The target is a WGR domain-containing protein from Methylobacterium tardum.

Target sequence: MQSQCVTYRVLERLDGRFDIEVTGTNGFTVQREGFTSVTEADAALRDLRAALSIRRWHLVPQGGPALA

Starting nanobody (VHH), numbered sequentially along the chain: QVQLQESGGGLVQAGGSLRLSCAASGRTFSIKNMGWFRQAPGKEREFVATINLSDGSTYYTDSVKGRFTISRDNAKNTVYLQMNSLKPDDTAVYYCAAYGLDFLVKGNEELYDYWGQGTQVTVSS

Here is the predicted structure of the unmutated complex.
Amino acid sequence: MQSQCVTYRVLERLDGRFDIEVTGTNGFTVQREGFTSVTEADAALRDLRAALSIRRWHLVPQGGPALA
Amino acid sequence: QVQLQESGGGLVQAGGSLRLSCAASGRTFSIKNMGWFRQAPGKEREFVATINLSDGSTYYTDSVKGRFTISRDNAKNTVYLQMNSLKPDDTAVYYCAAYGLDFLVKGNEELYDYWGQGTQVTVSS
């Protein structure tokens, strides 16, 4: 089975809302904008991770841990 | 299962306007986003616009920003693509597509679960 890593970042807007941006290899992107809290954004990331894992795509934070 | 039916395509002069509709039927509670792709002759199918059915957030490919507006009528399970200031380069078959993921997806058809049959838009110069 082929798998793919896609990276995400959470961006805070000037109005205090949060956006999630997901980037994969080859220019693939997914986003959701306008979260009113980090808690809401985290819940959406859990749902996204589950949906992507069905397709063997692994959601990893952009600039994630340097650990092995 | 969800069925998508496009309508509103046709022939229009450059600078003109056209509104496409996409009606969803079947298990529509399972879709969270609807959008549009287009495919010009001899080219790869490309993303145009998408809308989240819950919060109304939208995203557009750069070449249509300011000219196209995607909107929704959740009571009718229908989305619309209002196309203004049409150019010959907008000539394509426009496909409605939908998916259950609660994110806006661009540039990757694989995440779109359901597809319509397409409607032809032809923009003459």
């Amino acid at each position: 089975m082929q798998s793919q890593c896609v990276t995400y970042r959470v961006l805070e807007r000037l109005d205090g809302r949060f956006d999630i941006e997901v980037t994969g290899t080859n220019g693939f992107t997914v986003q959701r904008e306008g979260f009113t809290s980090v808690t809401e954004a985290d819940a959406a990331l859990r749902d996204l991770r589950a949906a992507l894992s069905i397709r063997r795509w692994h959601l990893v934070p952009q600039g994630g841990p340097a650990l092995a | 299962q969800v069925q998508l039916q496009e309508s509103g395509g046709g022939l229009v002069q450059a600078g003109g306007s056209l509104r496409l509709s996409c009606a969803a039927s079947g298990r529509t509670f399972s879709i969270k986003n609807m959008g549009w792709f287009r495919q010009a002759p001899g080219k790869e199918r490309e993303f145009v616009a998408t809308i989240n059915l819950s919060d109304g957030s939208t995203y557009y490919t750069d070449s249509v920003k300011g000219r196209f507006t995607i909107s929704r009528d959740n009571a009718k399970n229908t989305v619309y693509l209002q196309m203004n200031s049409l150019k010959p380069d907008d000539t394509a078959v426009y496909y409605c597509a939908a998916y259950g993921l609660d994110f806006l997806v661009k540039g990757n058809e694989e995440l779109y679960d359901y597809w319509g049959q397409g409607t032809q838009v032809t923009v003459s110069s």

All structures and outcomes here are computed predictions, and none has been measured.

## Variant 1: F103W

Think of F103W, in the binder's CDR3 loop, as a predicted upgrade to binding. F103 sits between the target's strands and helix, against I20, V30, Q31, R32, A44 and L48. Tryptophan keeps these neighbours, reaches L45 and hydrogen-bonds to the A44 backbone, while binder L101 picks up target A51. The larger ring probably fills this mostly hydrophobic pocket better, and it brings an NH donor that phenylalanine lacks. This variant becomes the baseline.

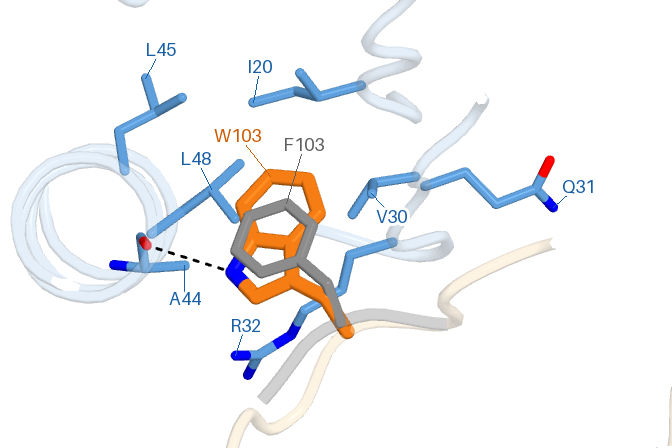
F103W beside target I20, V30, Q31, R32, A44, L45 and L48, with the old side chain gray, the new one orange and target residues blue. Each close-up shows one of several predicted models, with close polar atoms joined by dashes; the text follows the consensus of the predictions, so the two can differ.

## Variant 2: D102S/K106M

The way I see it, D102S/K106M is a large predicted loss for binding. In the baseline, binder D102 forms a salt bridge with target R32, while K106 pairs with the T29 backbone and hydrogen-bonds to Q31. Serine cannot make a salt bridge, and methionine has no amino group to offer. The variant yields no reliable model of the complex, and the two effects cannot be separated. Neither substitution is kept.

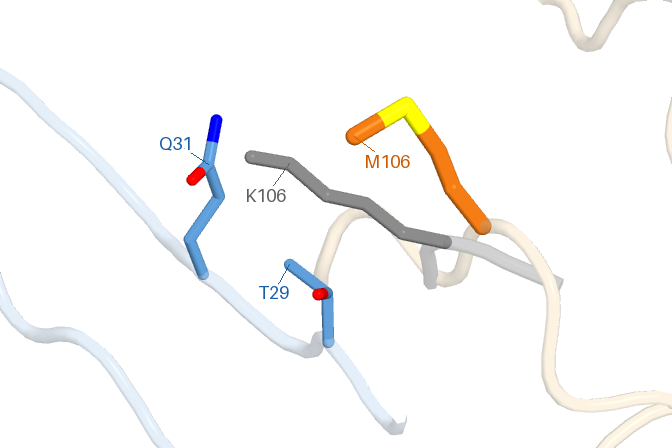
K106M shown with target T29 and Q31.

## Variant 3: L101E

Under the L101E variant, interaction with the target is predicted to be strongly disfavoured. Binder L101 rests on L48 and A51 of the target helix, and with glutamate no dependable binding mode emerges. A carboxylate is plausibly a poor match for this nonpolar patch, especially with target D47 nearby. Leucine stays.

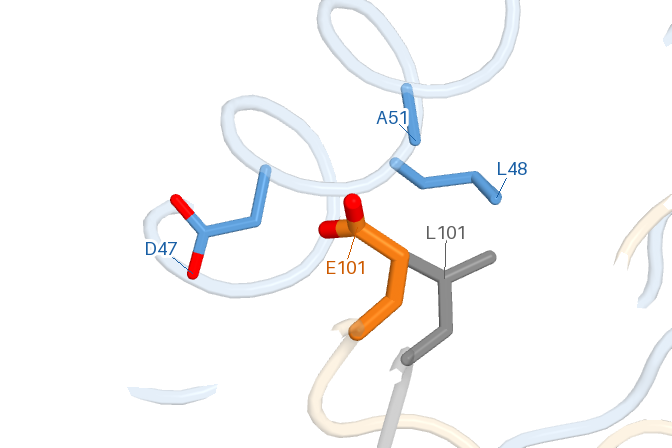
L101E next to target D47, L48 and A51.

## Variant 4: L104E/D113T

Versus the baseline, L104E/D113T is predicted to be the stronger binder. Binder E104 preserves the leucine's backbone pairing with target Q31 and adds a further hydrogen bond to that residue. T113 gives up the aspartate's salt bridge to target R55 and finds no lasting partner.

Elsewhere, binder L101 reaches target D47 and W103 reaches V22, while K106 lets go of T29 and L111 of R55. The new hydrogen bond may help, but neither substitution can be credited alone. Both enter the baseline.

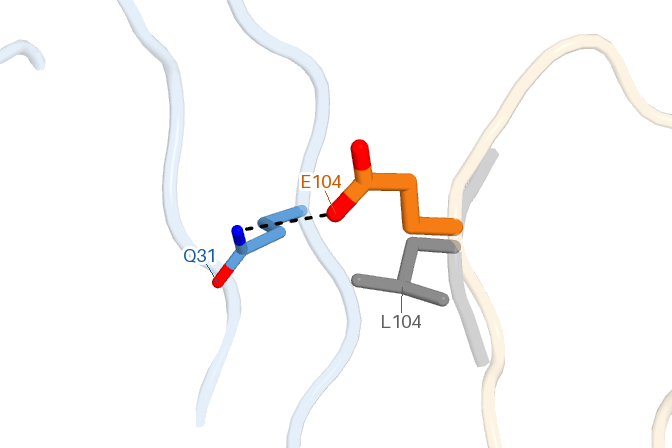
L104E alongside target Q31.

## Variant 5: L101N/D102V/V105L/L111Y

Think of L101N/D102V/V105L/L111Y as a major downgrade to predicted binding. In the baseline, binder L101 lies on the target helix, D102 pairs with R32, V105 touches V30, and L111 covers F28, A51 and L52. The variant makes the first site polar, removes the charge from the second and enlarges the other two. Any of these could be why it cannot be placed reliably on the target. All are dropped.

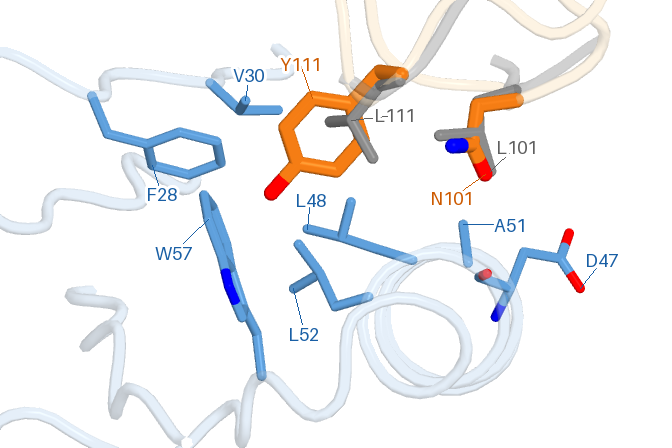
L111Y and L101N laid onto the earlier design's pose, with target F28, V30, D47, L48, A51, L52 and W57.

## Variant 6: N108T

The way I see it, N108T is a heavy loss for binding in the prediction. Binder N108 lies against target F28 and hydrogen-bonds to the T29 backbone. Threonine keeps F28 and adds V30, but loses the hydrogen bond, perhaps because its hydroxyl cannot reach as far as the amide. In this baseline, the extra packing apparently does not compensate. N108 remains.

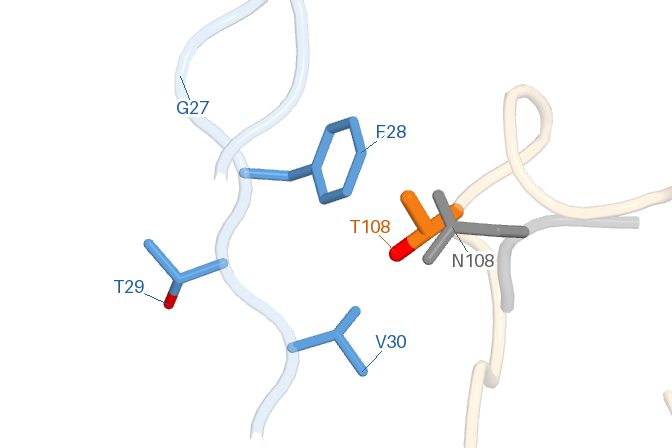
N108T beside target G27, F28, T29 and V30.

## Variant 7: T113F

Under the T113F variant, modelled interaction with the target is sharply disfavoured. Binder T113 has no persistent target contact to lose, yet phenylalanine leaves the complex without a trustworthy model. The contacts do not explain this result, and the baseline is unchanged.

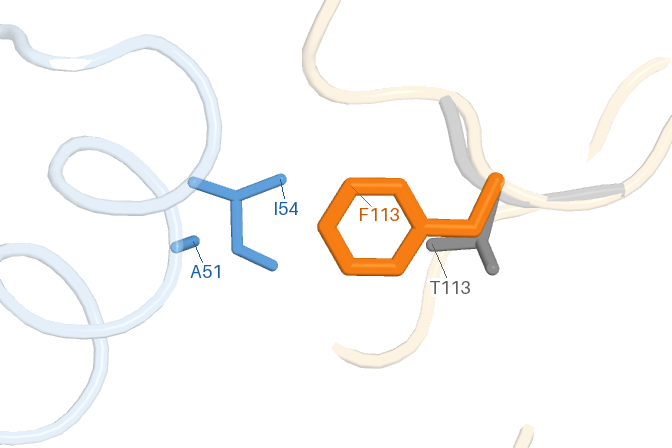
T113F laid onto the earlier design's pose, near target A51 and I54.

## Variant 8: E104R

Versus the baseline, E104R is expected to be the weaker binder. Arginine maintains the backbone pairing with target Q31 but loses the glutamate's additional hydrogen bond and packing there. Binder K106 regains its backbone bond to target T29, while L101 loses D47 and W103 loses V22. These lost contacts may together account for the decline. E104 is retained.

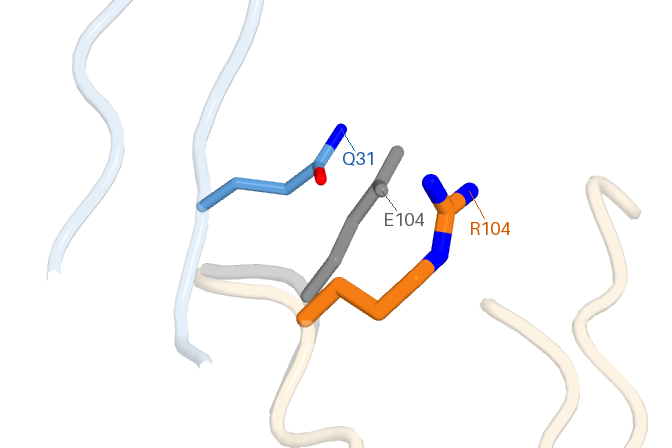
E104R alongside target Q31.

## Variant 9: E110K

Think of E110K as a steep predicted downgrade to binding. Binder E110 lies against target W57 and makes a backbone hydrogen bond with R55. With lysine, no credible complex is found. A positive charge near R55 could be unwelcome in this particular loop, but neither baseline contact requires an acid, so the cause is unclear. The substitution is not adopted.

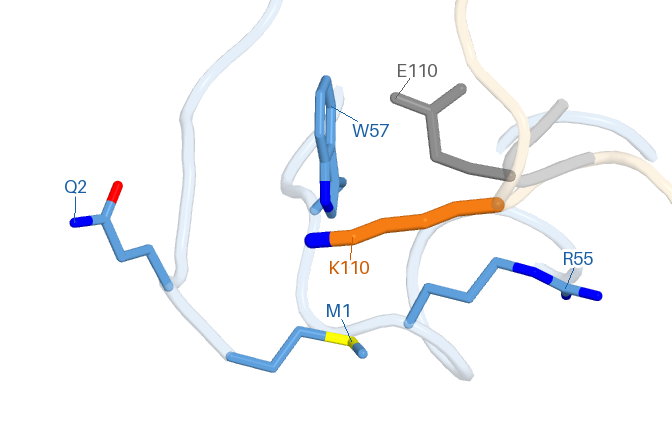
E110K with target M1, Q2, R55 and W57.

## Variant 10: W103F/V105I/K106R/L111F

The way I see it, W103F/V105I/K106R/L111F is a severe loss for computed binding, leaving no reliable placement on the target. Reverting binder W103 removes the donor to the target's A44 backbone, undoing an earlier gain. The other substitutions add bulk where V105 meets target V30, where K106 grazes Q31, and where L111 meets F28, A51 and L52. The reversion probably contributes, although its share is unknown. The baseline stands.

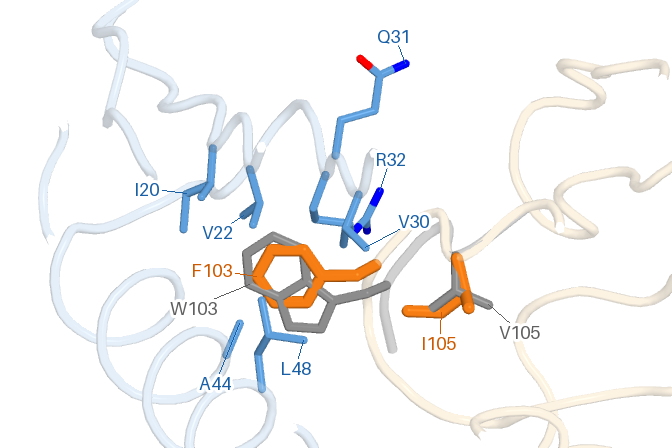
W103F and V105I among target I20, V22, V30, Q31, R32, A44 and L48.

## Variant 11: L101F/E110K

Under the L101F/E110K variant, interaction with the target is predicted to be disfavoured. Binder F101 still touches target L48 and A51 but loses D47. K110 reproduces the glutamate's contacts with R55 and W57, and binder L111 now reaches W57 too. Lysine can therefore fit here in the model, and the pair fares less badly than E110K alone, for reasons the contacts do not reveal. Neither is carried forward.

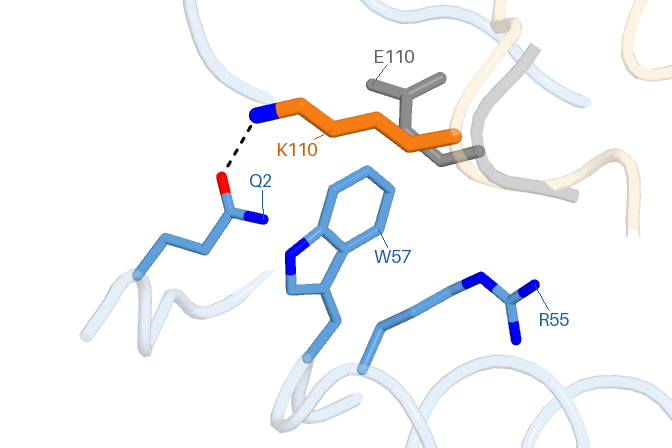
E110K beside target Q2, R55 and W57.

## Variant 12: L101F

Versus the baseline, L101F alone is predicted to be a much weaker binder. Leucine fits against target D47, L48 and A51, whereas phenylalanine gives no dependable complex. A rigid ring may suit this helix surface less well, so hydrophobicity alone seems insufficient. Since F101 does settle there alongside K110, an unavoidable clash is unlikely. L101 stays.

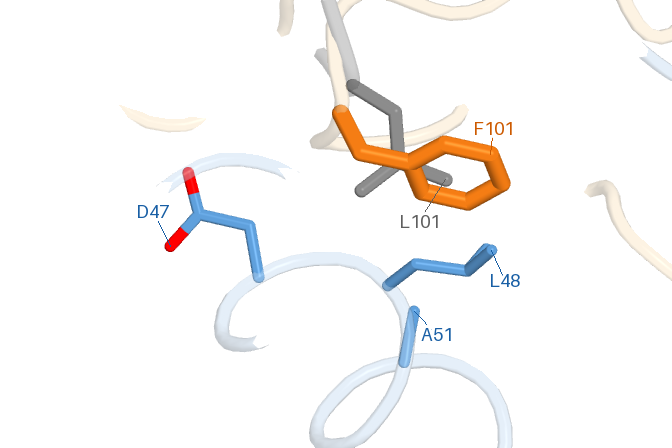
L101F next to target D47, L48 and A51.

## Variant 13: N108S

Think of N108S as a downgrade to expected binding. Serine only brushes target F28 and, like threonine, lacks the asparagine's hydrogen bond to the T29 backbone. Binder K106 recovers its own backbone bond to T29, while E104 loses its packing on target Q31. Both replacements suggest that this baseline benefits from the amide, though the contacts do not show why serine costs less than threonine. N108 is kept.

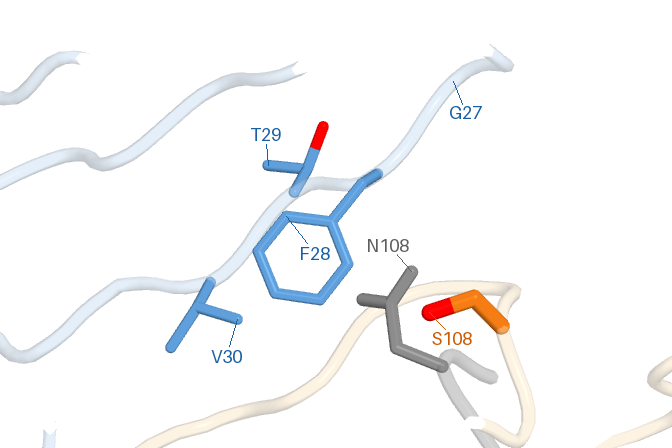
N108S beside target G27, F28, T29 and V30.

## Variant 14: E110W

The way I see it, E110W is a large loss for modelled binding. The binder's glutamate contacts target R55 and W57, and tryptophan in its place produces no convincing bound structure. The bulky ring might disturb the loop, but there are no dependable new contacts to confirm that. The baseline holds.

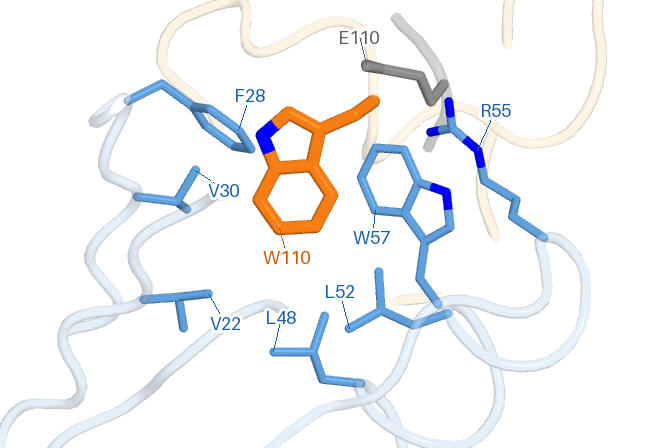
E110W with target V22, F28, V30, L48, L52, R55 and W57.

## Variant 15: E104R/N108T/E110K/T113F

Under the E104R/N108T/E110K/T113F variant, interaction with the target is predicted to be favoured, although each substitution alone does worse than the same baseline. Binder F113 now lies on A51, I54 and R55 of the target helix, where threonine had no stable contact. R104 keeps only the backbone pairing with target Q31, T108 keeps F28 but loses the bond to T29, and K110 preserves the contacts with R55 and W57.

Binder K106 again pairs with the target's T29 backbone, and L111 gains W57. Meanwhile D102 loses its salt bridge and packing with target R32, and W103 loses V22. The new aromatic packing may outweigh these losses, perhaps because the other substitutions let the loop accommodate it, but the gain belongs to the combination. All four enter the baseline.

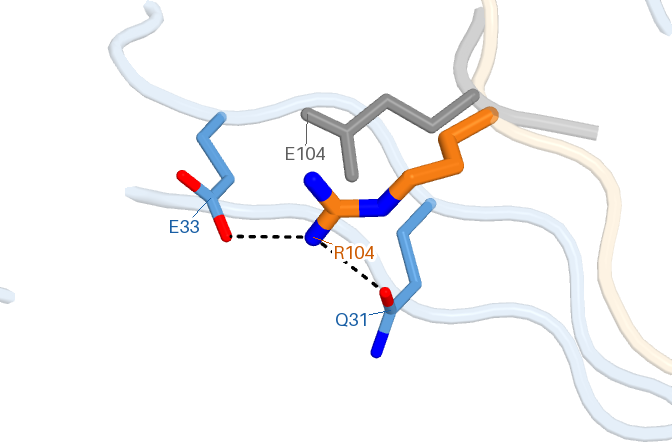
E104R shown with target Q31 and E33.

## Variant 16: L101V/F113I

Versus the baseline, L101V/F113I is expected to be a far weaker binder. Both binder positions face the target helix, L101 at L48 and A51, and F113 at A51, I54 and R55. The replacements are smaller and beta-branched, so they may not reach these surfaces. No reliable complex is obtained, and the loss cannot be assigned to either one. Both are discarded.

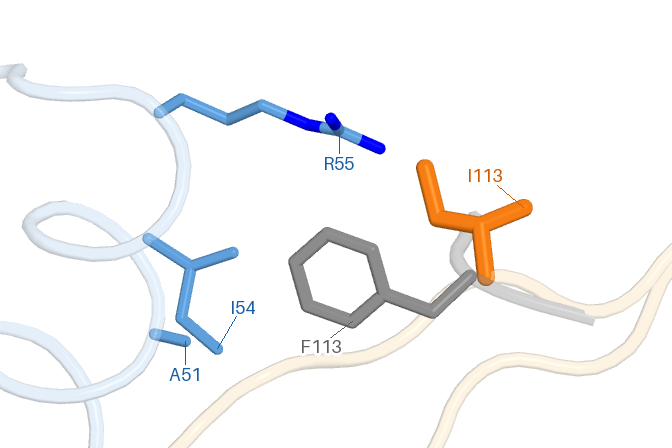
F113I laid onto the earlier design's pose, with target A51, I54 and R55.

## Variant 17: R104L/K110D

Think of R104L/K110D as a predicted downgrade to binding. Binder L104 keeps the backbone pairing with target Q31 and adds packing, D110 retains the contacts with R55 and W57, and K106 gains a hydrogen bond to Q31. Nothing in these contacts explains the decline. Longer-range electrostatics could matter, since two positive charges are removed and a negative one is added. R104 and K110 remain.

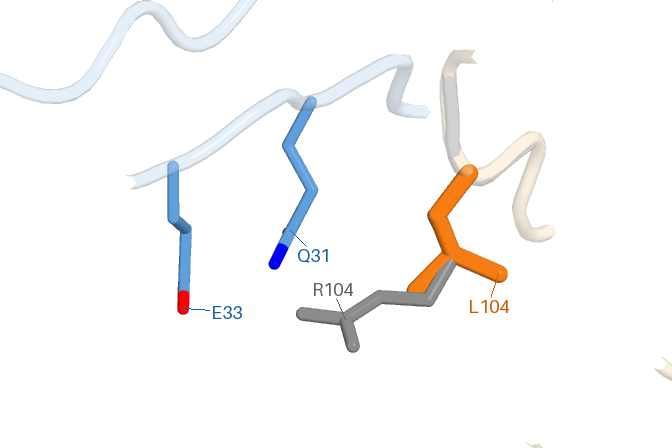
R104L near target Q31 and E33.

## Variant 18: G107Y/L111Q

The way I see it, G107Y/L111Q is a major predicted loss for binding, with no dependable model of the complex. Binder G107 only skims target F28, but may allow a backbone turn that tyrosine cannot. Glutamine puts a polar amide where binder L111 rests on target L52 and W57. Either could be responsible, and neither is kept.

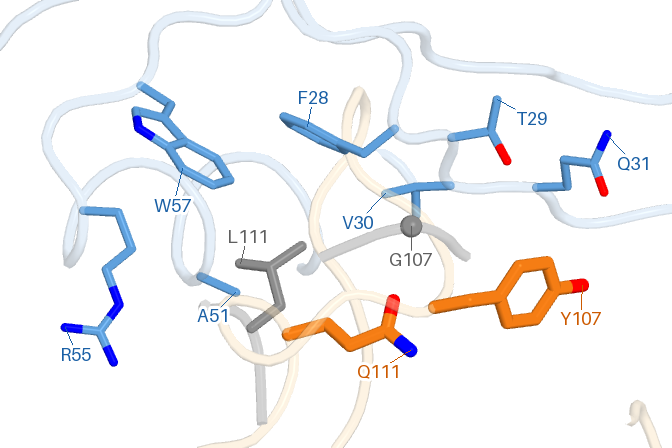
L111Q and G107Y laid onto the earlier design's pose, with target F28, T29, V30, Q31, A51, R55 and W57.

## What the predictions favor

The best design is variant 15, which differs from the start by F103W/L104R/N108T/E110K/D113F. Its interface is modelled with confidence, and it is predicted to bind far better than the starting nanobody.

Final sequence: QVQLQESGGGLVQAGGSLRLSCAASGRTFSIKNMGWFRQAPGKEREFVATINLSDGSTYYTDSVKGRFTISRDNAKNTVYLQMNSLKPDDTAVYYCAAYGLDWRVKGTEKLYFYWGQGTQVTVSS

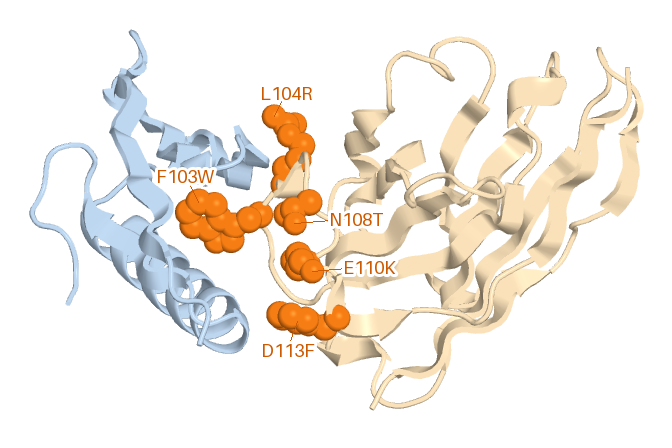
The final complex, with the target pale blue, the binder pale orange and side chains that differ from the start as orange spheres.

The predictions favor a CDR3 that covers the hydrophobic surface between the target's strands and helix. Tryptophan at binder position 103 is the best-supported choice, filling the pocket lined by target I20, V30, F35, L45 and L48 and bonding to the A44 backbone. Around it, the best design places leucine at 101 on target L48 and A51, valine at 105 on V30, and leucine at 111 on L52 and W57. Every variant altering one of these three scores a predicted loss, though only position 101 is tested alone.

Backbone hydrogen bonds hold the edges, joining binder 104 to target Q31, 106 to T29 and 110 to R55. The starting salt bridges to target R32 and R55 appear dispensable. Arginine at 104, threonine at 108, lysine at 110 and phenylalanine at 113 are favored as a set, with the phenylalanine covering target A51, I54 and R55.

The predictions argue against an acid or an aromatic ring at binder 101 and against tryptophan at 110. Less certainly, they discourage shrinking 101 and 113 together, or pairing a bulky 107 with a polar 111. They also caution against judging a substitution only in isolation, since changes that lower predicted binding separately can raise it together.